Scientist: How does the starting design, an 84-residue minibinder, sit on its target, 30S ribosomal protein S10?

Target sequence: MIQYKESKLLIRFQSHNKENSKRFIKMLNFLTKSKNLQFSSIRLPIERKRFTVLKSPHVNKKAKEQYEIRFYNGLIVIKGNFLEKELIQSIHAFMSSDLLVKISFCSNLCSN

Starting binder: SMVPPLYDLARFLLHEMGLDDREVQRVVRIAEELKRAWRRGASRRRLQRITRRIIRVLRRVYRYADRLDRQLIRRMFEIGRQIL

Folding the sequences together gives this model.
Amino acid sequence: MIQYKESKLLIRFQSHNKENSKRFIKMLNFLTKSKNLQFSSIRLPIERKRFTVLKSPHVNKKAKEQYEIRFYNGLIVIKGNFLEKELIQSIHAFMSSDLLVKISFCSNLCSN
Amino acid sequence: SMVPPLYDLARFLLHEMGLDDREVQRVVRIAEELKRAWRRGASRRRLQRITRRIIRVLRRVYRYADRLDRQLIRRMFEIGRQIL
Repeated sequence: MIQYKESKLLIRFQSHNKENSKRFIKMLNFLTKSKNLQFSSIRLPIERKRFTVLKSPHVNKKAKEQYEIRFYNGLIVIKGNFLEKELIQSIHAFMSSDLLVKISFCSNLCSN
Repeated sequence: SMVPPLYDLARFLLHEMGLDDREVQRVVRIAEELKRAWRRGASRRRLQRITRRIIRVLRRVYRYADRLDRQLIRRMFEIGRQIL
């Protein structure tokens, strides 16, 4: 008896560059459609880090600048019948240098 | 092997730059040839020759690609070097 097997790949990612994070999602959507796999993406809360930089050694309201760094977070879920090694290799090829990516693989029969 | 990822990137590049881009269409056709040769067990020298053809066309595309597409092409250059 041949059991049906559905694999799940969870891809958590973070980037300070909004356009690169959007492109990563677009690239993975394209890849999964070409392989006839289920694709979903979930936006996670944006992380914000604020800090103040002084323009001179003297503390002065006019000499202070405030900056904000935003980190865009997301989760991509890919489901279907796929060879995990080949898919993961392609995902790695699509990564840009500003992306932090964690990949988790799950192959179980319980989701059926 | 880095041949399947290079092929996947070539197809995505065509999708991004436009399905009617003639130079990127050529990149995809050569990448298909590369993937077929690789699956058939072609020699390393043959795979390198095909990869060099991909790189040559990609250098022309790079001249007119926008910033984001240039990032993609640079990644393809890196992957091509691993095949060479």

Colleague: All structures and outcomes here are model predictions, not experimental results. Binder helix 1 lies across the target's K26, M27, F30, L31 and F94, while helix 4 reaches its R23 and A93. From here on, mutated positions are the binder's, and their contact partners are the target's.

Scientist: What does L9->F/E78->R do? L9 in helix 1 rests on F94, and E78 in helix 4 has no lasting partner.

Colleague: Predicted binding is improved, making this the current lead. F9 touches M27, A93 and F94, while R78 finds no steady contact. The ring may fill that hydrophobic patch better, though neither mutation is tested alone.

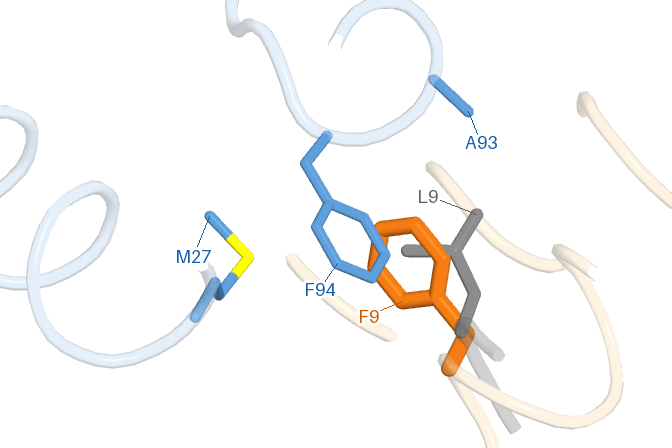
L9->F, old side chain gray and new orange, with target M27, A93 and F94 in blue. Each close-up shows one of several predicted models, with close polar atoms joined by dashes; the text counts only contacts that most of the models share.

Scientist: And L72->P/R75->N in helix 4? L72 touches R23, while R75 lies on F94 and hydrogen-bonds to the backbone of A93, F94 and M95.

Colleague: The predicted effect is negative, so the current lead stays. Both positions keep their packing, but N75 lacks those backbone bonds. Asparagine is probably too short, and proline may distort the helix.

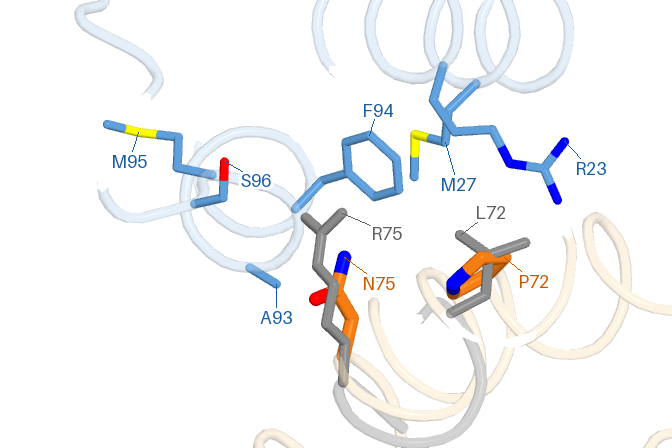
L72->P/R75->N near target R23, A93, F94 and M95.

Scientist: In helix 1, P5 grazes S90 and A93, and E16 forms salt bridges with R23 and K26. What about P5->E/E16->W?

Colleague: Predicted binding is greatly reduced, with no reliable placement of the binder. Tryptophan cannot make those salt bridges, which may contribute.

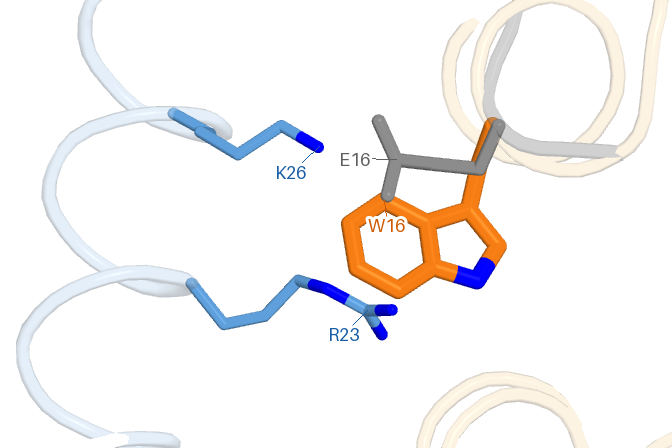
E16->W laid onto the earlier design's pose, beside target R23 and K26.

Scientist: How does F9->Y/H15->L fare? F9 contacts M27, A93 and F94, and H15, also in helix 1, leans on F30.

Colleague: It reduces predicted binding. Y9 keeps its neighbours and bonds to the A93 backbone, but binder R75 loses its bonds to A93 and M95, and L15 only skims F30. Those losses plausibly outweigh the new bond.

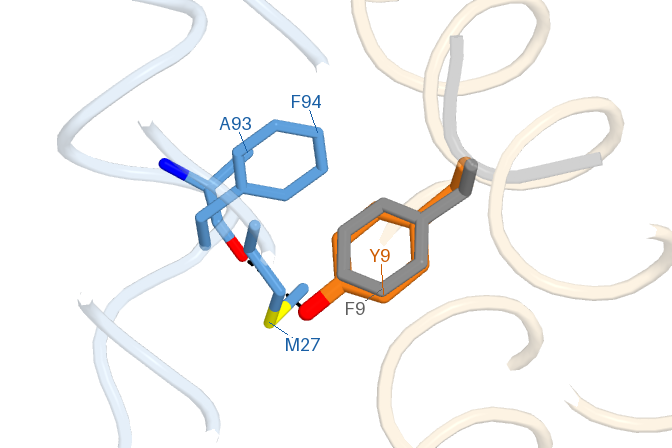
F9->Y among target M27, A93 and F94.

Scientist: What of D8->S/F12->Y in helix 1? D8 touches L31 and hydrogen-bonds to S90, while F12 sits against K26, M27 and F30.

Colleague: The predicted effect is strongly negative, and the binder's position becomes uncertain. Serine may not reach aspartate's partners, or the tyrosine hydroxyl may suit its greasy surroundings poorly.

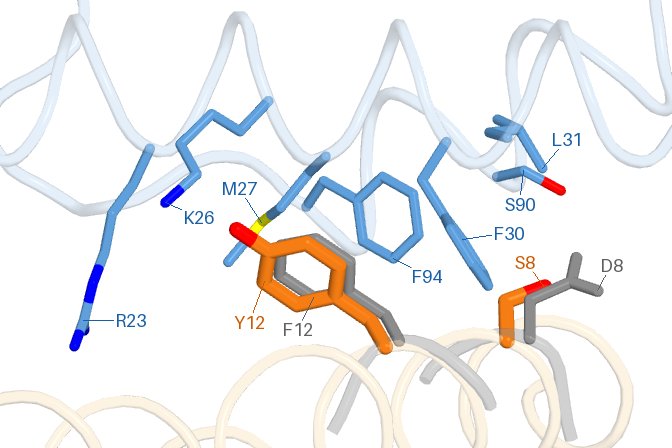
D8->S/F12->Y with target K26, M27, F30, L31 and S90.

Scientist: The backbone of S1, in the N-terminal loop, bonds to Q89, and Q71 in helix 4 brushes N20. What follows from S1->T/Q71->F?

Colleague: Predicted binding is improved, and this design becomes the current lead. T1 hardly meets Q89, while F71 settles against N20 and F94. Binder R75 trades its A93 and M95 bonds for one to S96. Added aromatic packing might help, but its share is unclear.

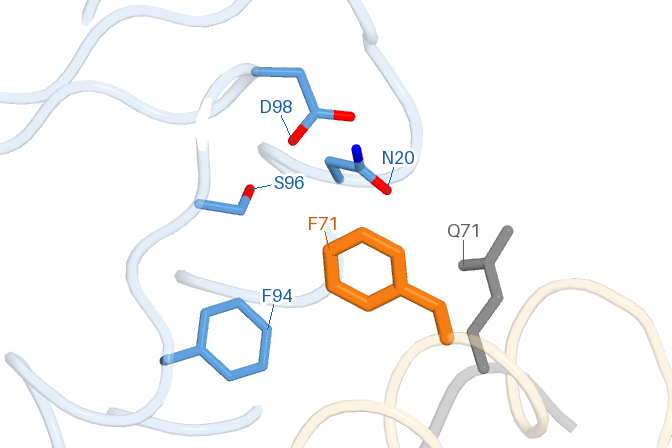
Q71->F beside target N20 and F94.

Scientist: And D8->Y/R78->E? D8 now pairs with target K35 besides contacting L31 and S90, and R78 bonds to the A93 and M95 backbone.

Colleague: Predicted binding is sharply reduced. Y8 touches L31, K35 and E86 and hydrogen-bonds to K35, but the salt bridge and S90 bond are gone. E78 has no stable partner, probably because a carboxylate cannot donate hydrogen bonds to backbone carbonyls.

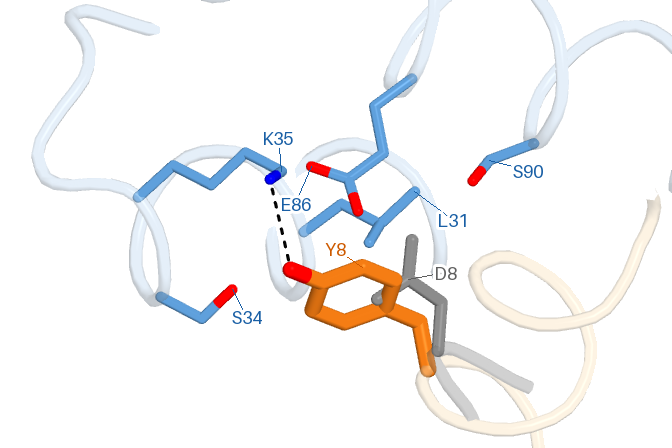
D8->Y near target L31, K35, E86 and S90.

Scientist: F9 currently rests on S90, A93 and F94, and H15 on F30. What does F9->Y/H15->W give?

Colleague: A large negative predicted effect, without a dependable bound arrangement. Both Y9 designs lose ground, suggesting the hydroxyl fits poorly, although both also replace H15.

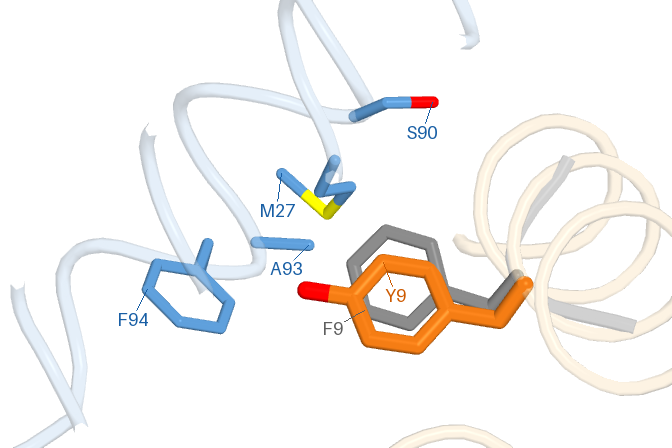
F9->Y with target M27, S90, A93 and F94.

Scientist: How about H15->I/R75->L? H15 contacts F30, while R75 lies on F94 and bonds to its backbone and to S96.

Colleague: Predicted binding is much reduced, and no convincing complex emerges. Leucine's side chain cannot replace arginine's hydrogen bonds, and isoleucine may cover F30 less well than histidine's small, flat ring.

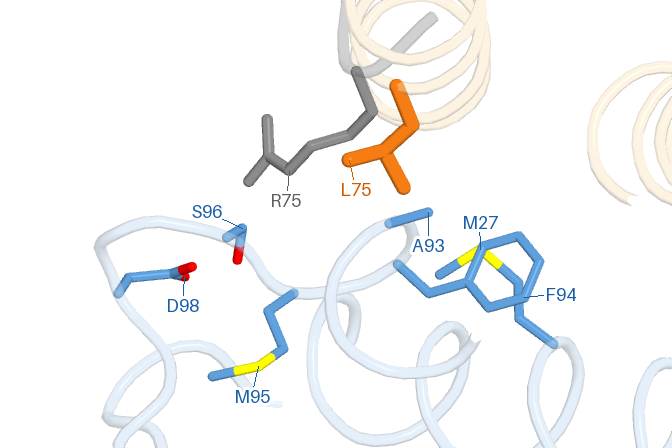
R75->L near target F94, M95 and S96.

Scientist: R11 in helix 1 lies on F30, near the like charge of target K35, and L72 just reaches F94. What happens with R11->G/L72->F?

Colleague: The predicted effect is heavily negative, leaving the interface undefined. Glycine removes the side chain covering F30 and may loosen the helix, while F72 could crowd its neighbours.

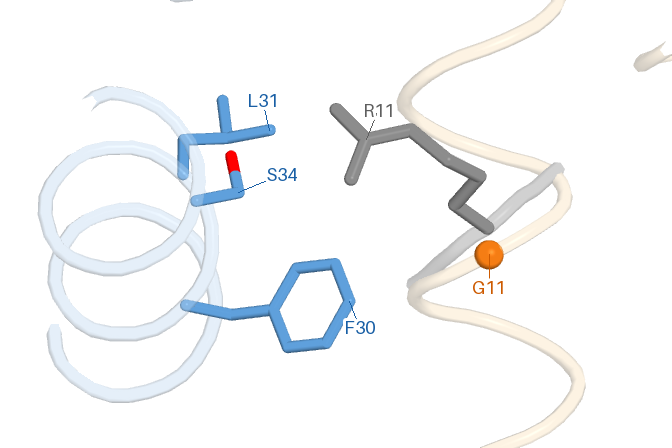
R11->G beside target F30, L31 and S34.

Scientist: And R11->Y/R78->F, replacing that same F30 contact and the arginine bonded to the A93 and M95 backbone?

Colleague: Predicted binding is greatly reduced, and the binder cannot be placed with confidence. Any relief of repulsion near target K35 seems outweighed, perhaps by losing the R78 bonds.

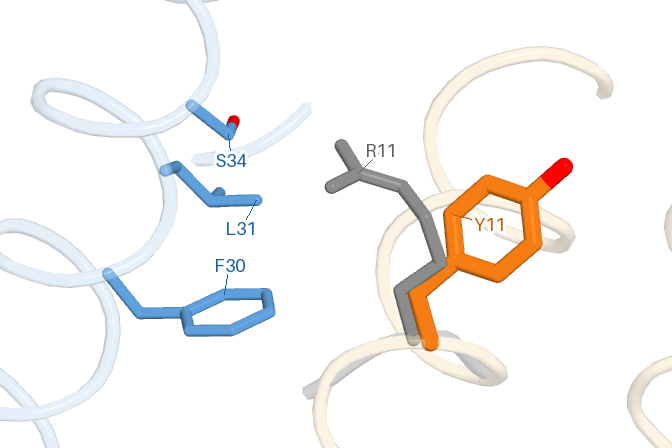
R11->Y with target F30, L31 and S34.

Scientist: F9 touches S90, A93 and F94, and R75 holds F94 and S96. Where does F9->W/R75->M land?

Colleague: Far below the current lead in predicted binding, with no trustworthy pose. Tryptophan may be too bulky, and methionine lacks arginine's hydrogen-bond donors.

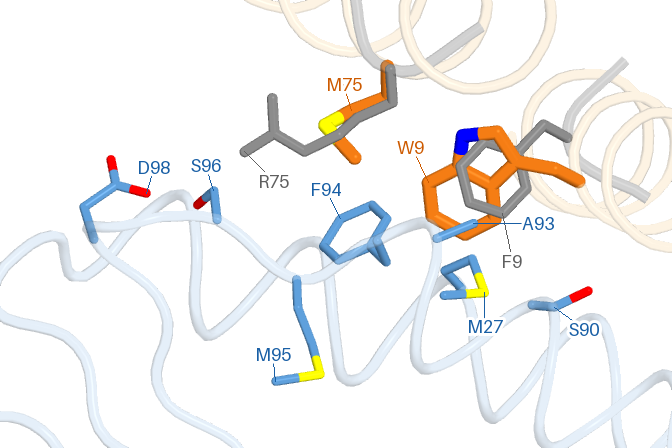
F9->W/R75->M laid onto the earlier design's pose, near target S90, A93, F94 and S96.

Scientist: What about D8->E/R75->P? D8 engages L31, K35 and S90, and R75 engages F94 and S96.

Colleague: The predicted effect is strongly negative, and how the binder sits is unresolved. Proline removes the arginine's bonds and probably disrupts helix 4, so this says little about glutamate alone.

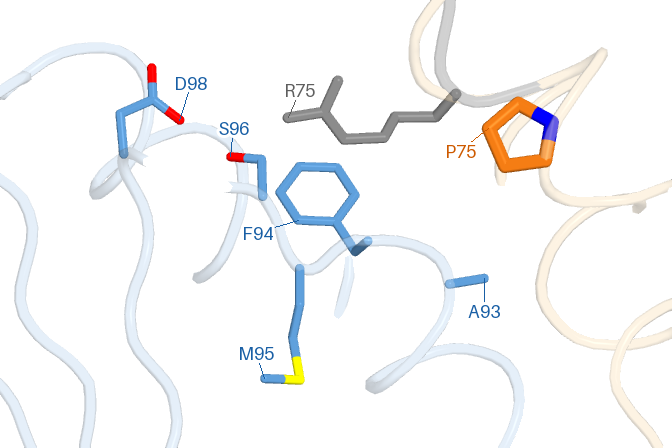
R75->P laid onto the earlier design's pose, beside target F94, M95 and S96.

Scientist: E16 pairs with both R23 and K26, and F71 rests against N20 and F94. How does E16->D/F71->W compare?

Colleague: Predicted binding is reduced. W71 keeps the same partners, but D16 retains only the K26 salt bridge. The shorter acid probably cannot span both positive charges, though the larger ring may also play a part.

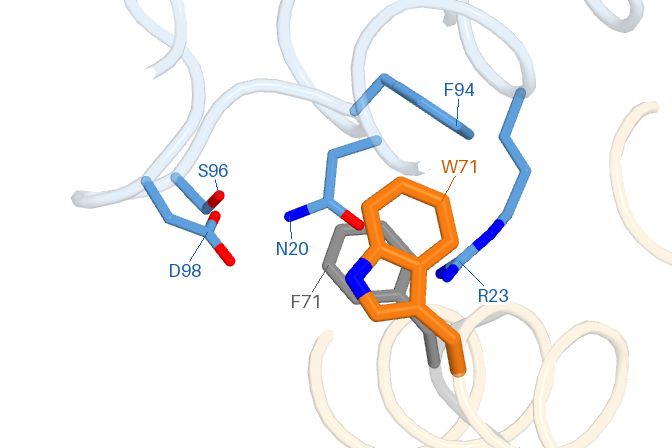
F71->W near target N20, R23 and F94.

Scientist: And T1->H/D8->Q, where T1 skims Q89 and D8 contacts L31, K35 and S90?

Colleague: Predicted binding is severely reduced, with no clear binding mode. Glutamine gives up the charge facing target K35. Every design replacing D8 fares badly, hinting that both length and charge matter, though each carries a second mutation.

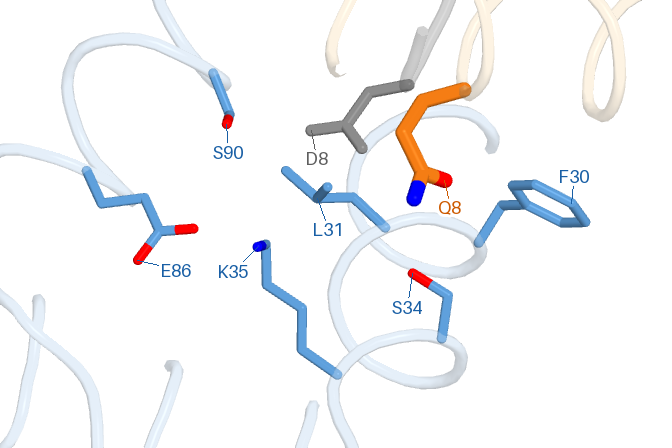
D8->Q beside target L31, K35 and S90.

Scientist: What does T1->S/I79->V do? T1 has that faint contact with Q89, and I79 in helix 4 sits on A93.

Colleague: The predicted effect is positive, and this design takes over as the current lead. The restored S1 only grazes Q89 and V79 scarcely reaches A93, but binder P5 now rests on A93 and binder D8 fits more closely against S90. The smaller valine may let helix 1 settle in, although the two mutations cannot be separated.

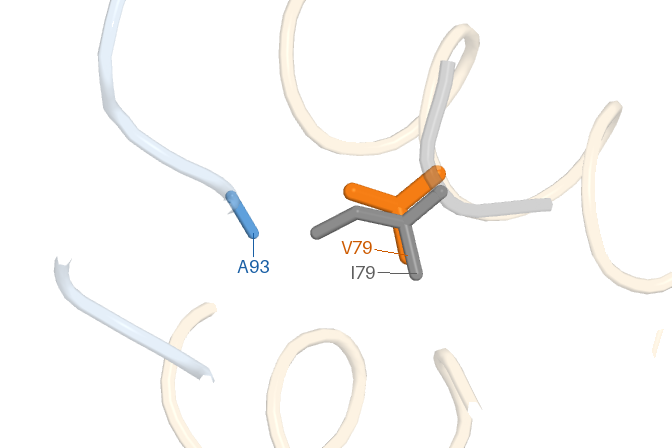
I79->V next to target A93.

Scientist: In helix 4, D69 now lacks a consistent partner, while F71 lies against N20, R23 and F94. What comes of D69->N/F71->Q?

Colleague: Predicted binding is improved, so this is now the current lead. N69 hydrogen-bonds to R23, and binder R67 gains a salt bridge with E19. Q71 merely brushes N20, and binder R75 loses its S96 bond. The new polar contacts may outweigh those losses, and the ring at 71 appears dispensable.

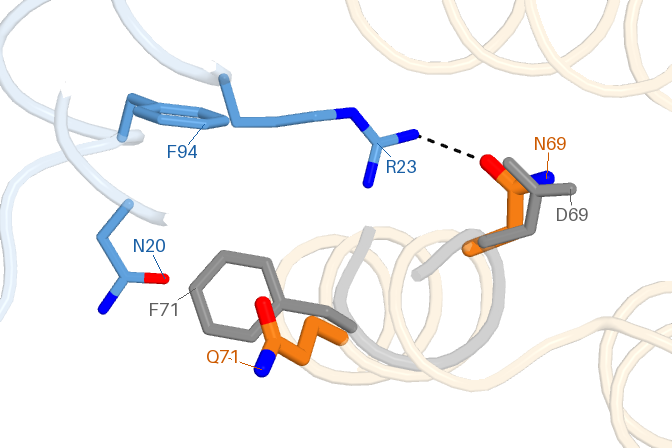
D69->N/F71->Q with target N20, R23 and F94.

Scientist: And P4->L/L72->I? P4 in helix 1 leans on E86, and L72 lightly touches R23 and F94.

Colleague: The predicted effect is strongly negative. L4 still meets E86 and I72 rests on R23, but the binder's own K35, in helix 2, loses its salt bridge with E86, and binder R78 loses its A93 bond. The helices may shift, though these contacts hardly explain so large a drop.

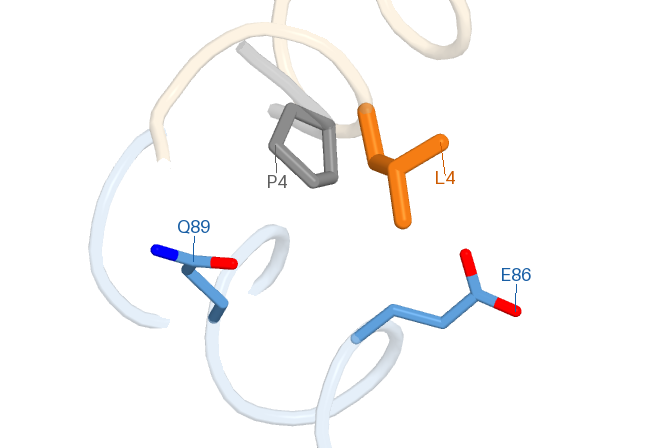
P4->L near target E86 and Q89.

Scientist: Which design ranks best overall?

Colleague: The current lead, which differs from the start by L9->F/D69->N/E78->R/I79->V, with positions 1 and 71 back at their starting residues. Its predicted binding is greatly improved over the start, and its interface is modelled with confidence.

Final binder: SMVPPLYDFARFLLHEMGLDDREVQRVVRIAEELKRAWRRGASRRRLQRITRRIIRVLRRVYRYADRLNRQLIRRMFRVGRQIL

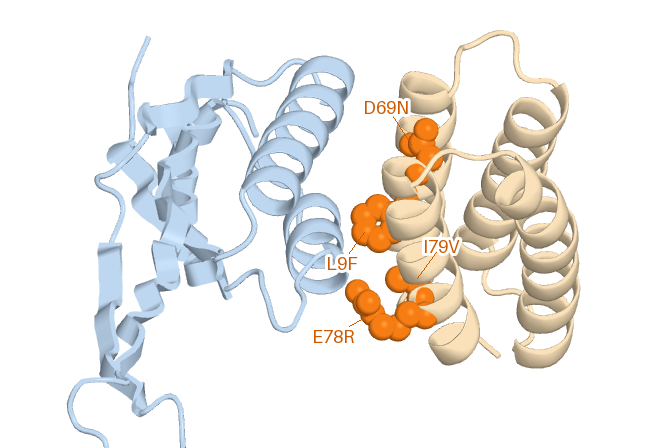
The final complex, target pale blue and binder pale orange, with the side chains from L9->F/D69->N/E78->R/I79->V as orange spheres.

Scientist: So what does this target want from a binder?

Colleague: The predictions favor a hydrophobic centre on helix 1, with phenylalanine at 9 against A93 and F94, phenylalanine at 12 against M27 and F30, and R11 and H15 also covering F30. Acids of matched length flank it: a short aspartate at 8 bonding to S90, and a longer glutamate at 16 spanning R23 and K26. On helix 4, they favor long hydrogen-bond donors, the arginines at 75 and 78, reaching the target backbone from A93 to M95, along with asparagine at 69 for R23 and a compact valine at 79.

They disfavor tyrosine or tryptophan at 9, tyrosine at 12, proline within helix 4, and replacing H15 or those acids and arginines. P4 and L72 also seem best kept. Because every design pairs two mutations, each single-position preference remains an inference, best supported at 8, 9, 15 and 75, where different replacements repeatedly accompany reduced predicted binding.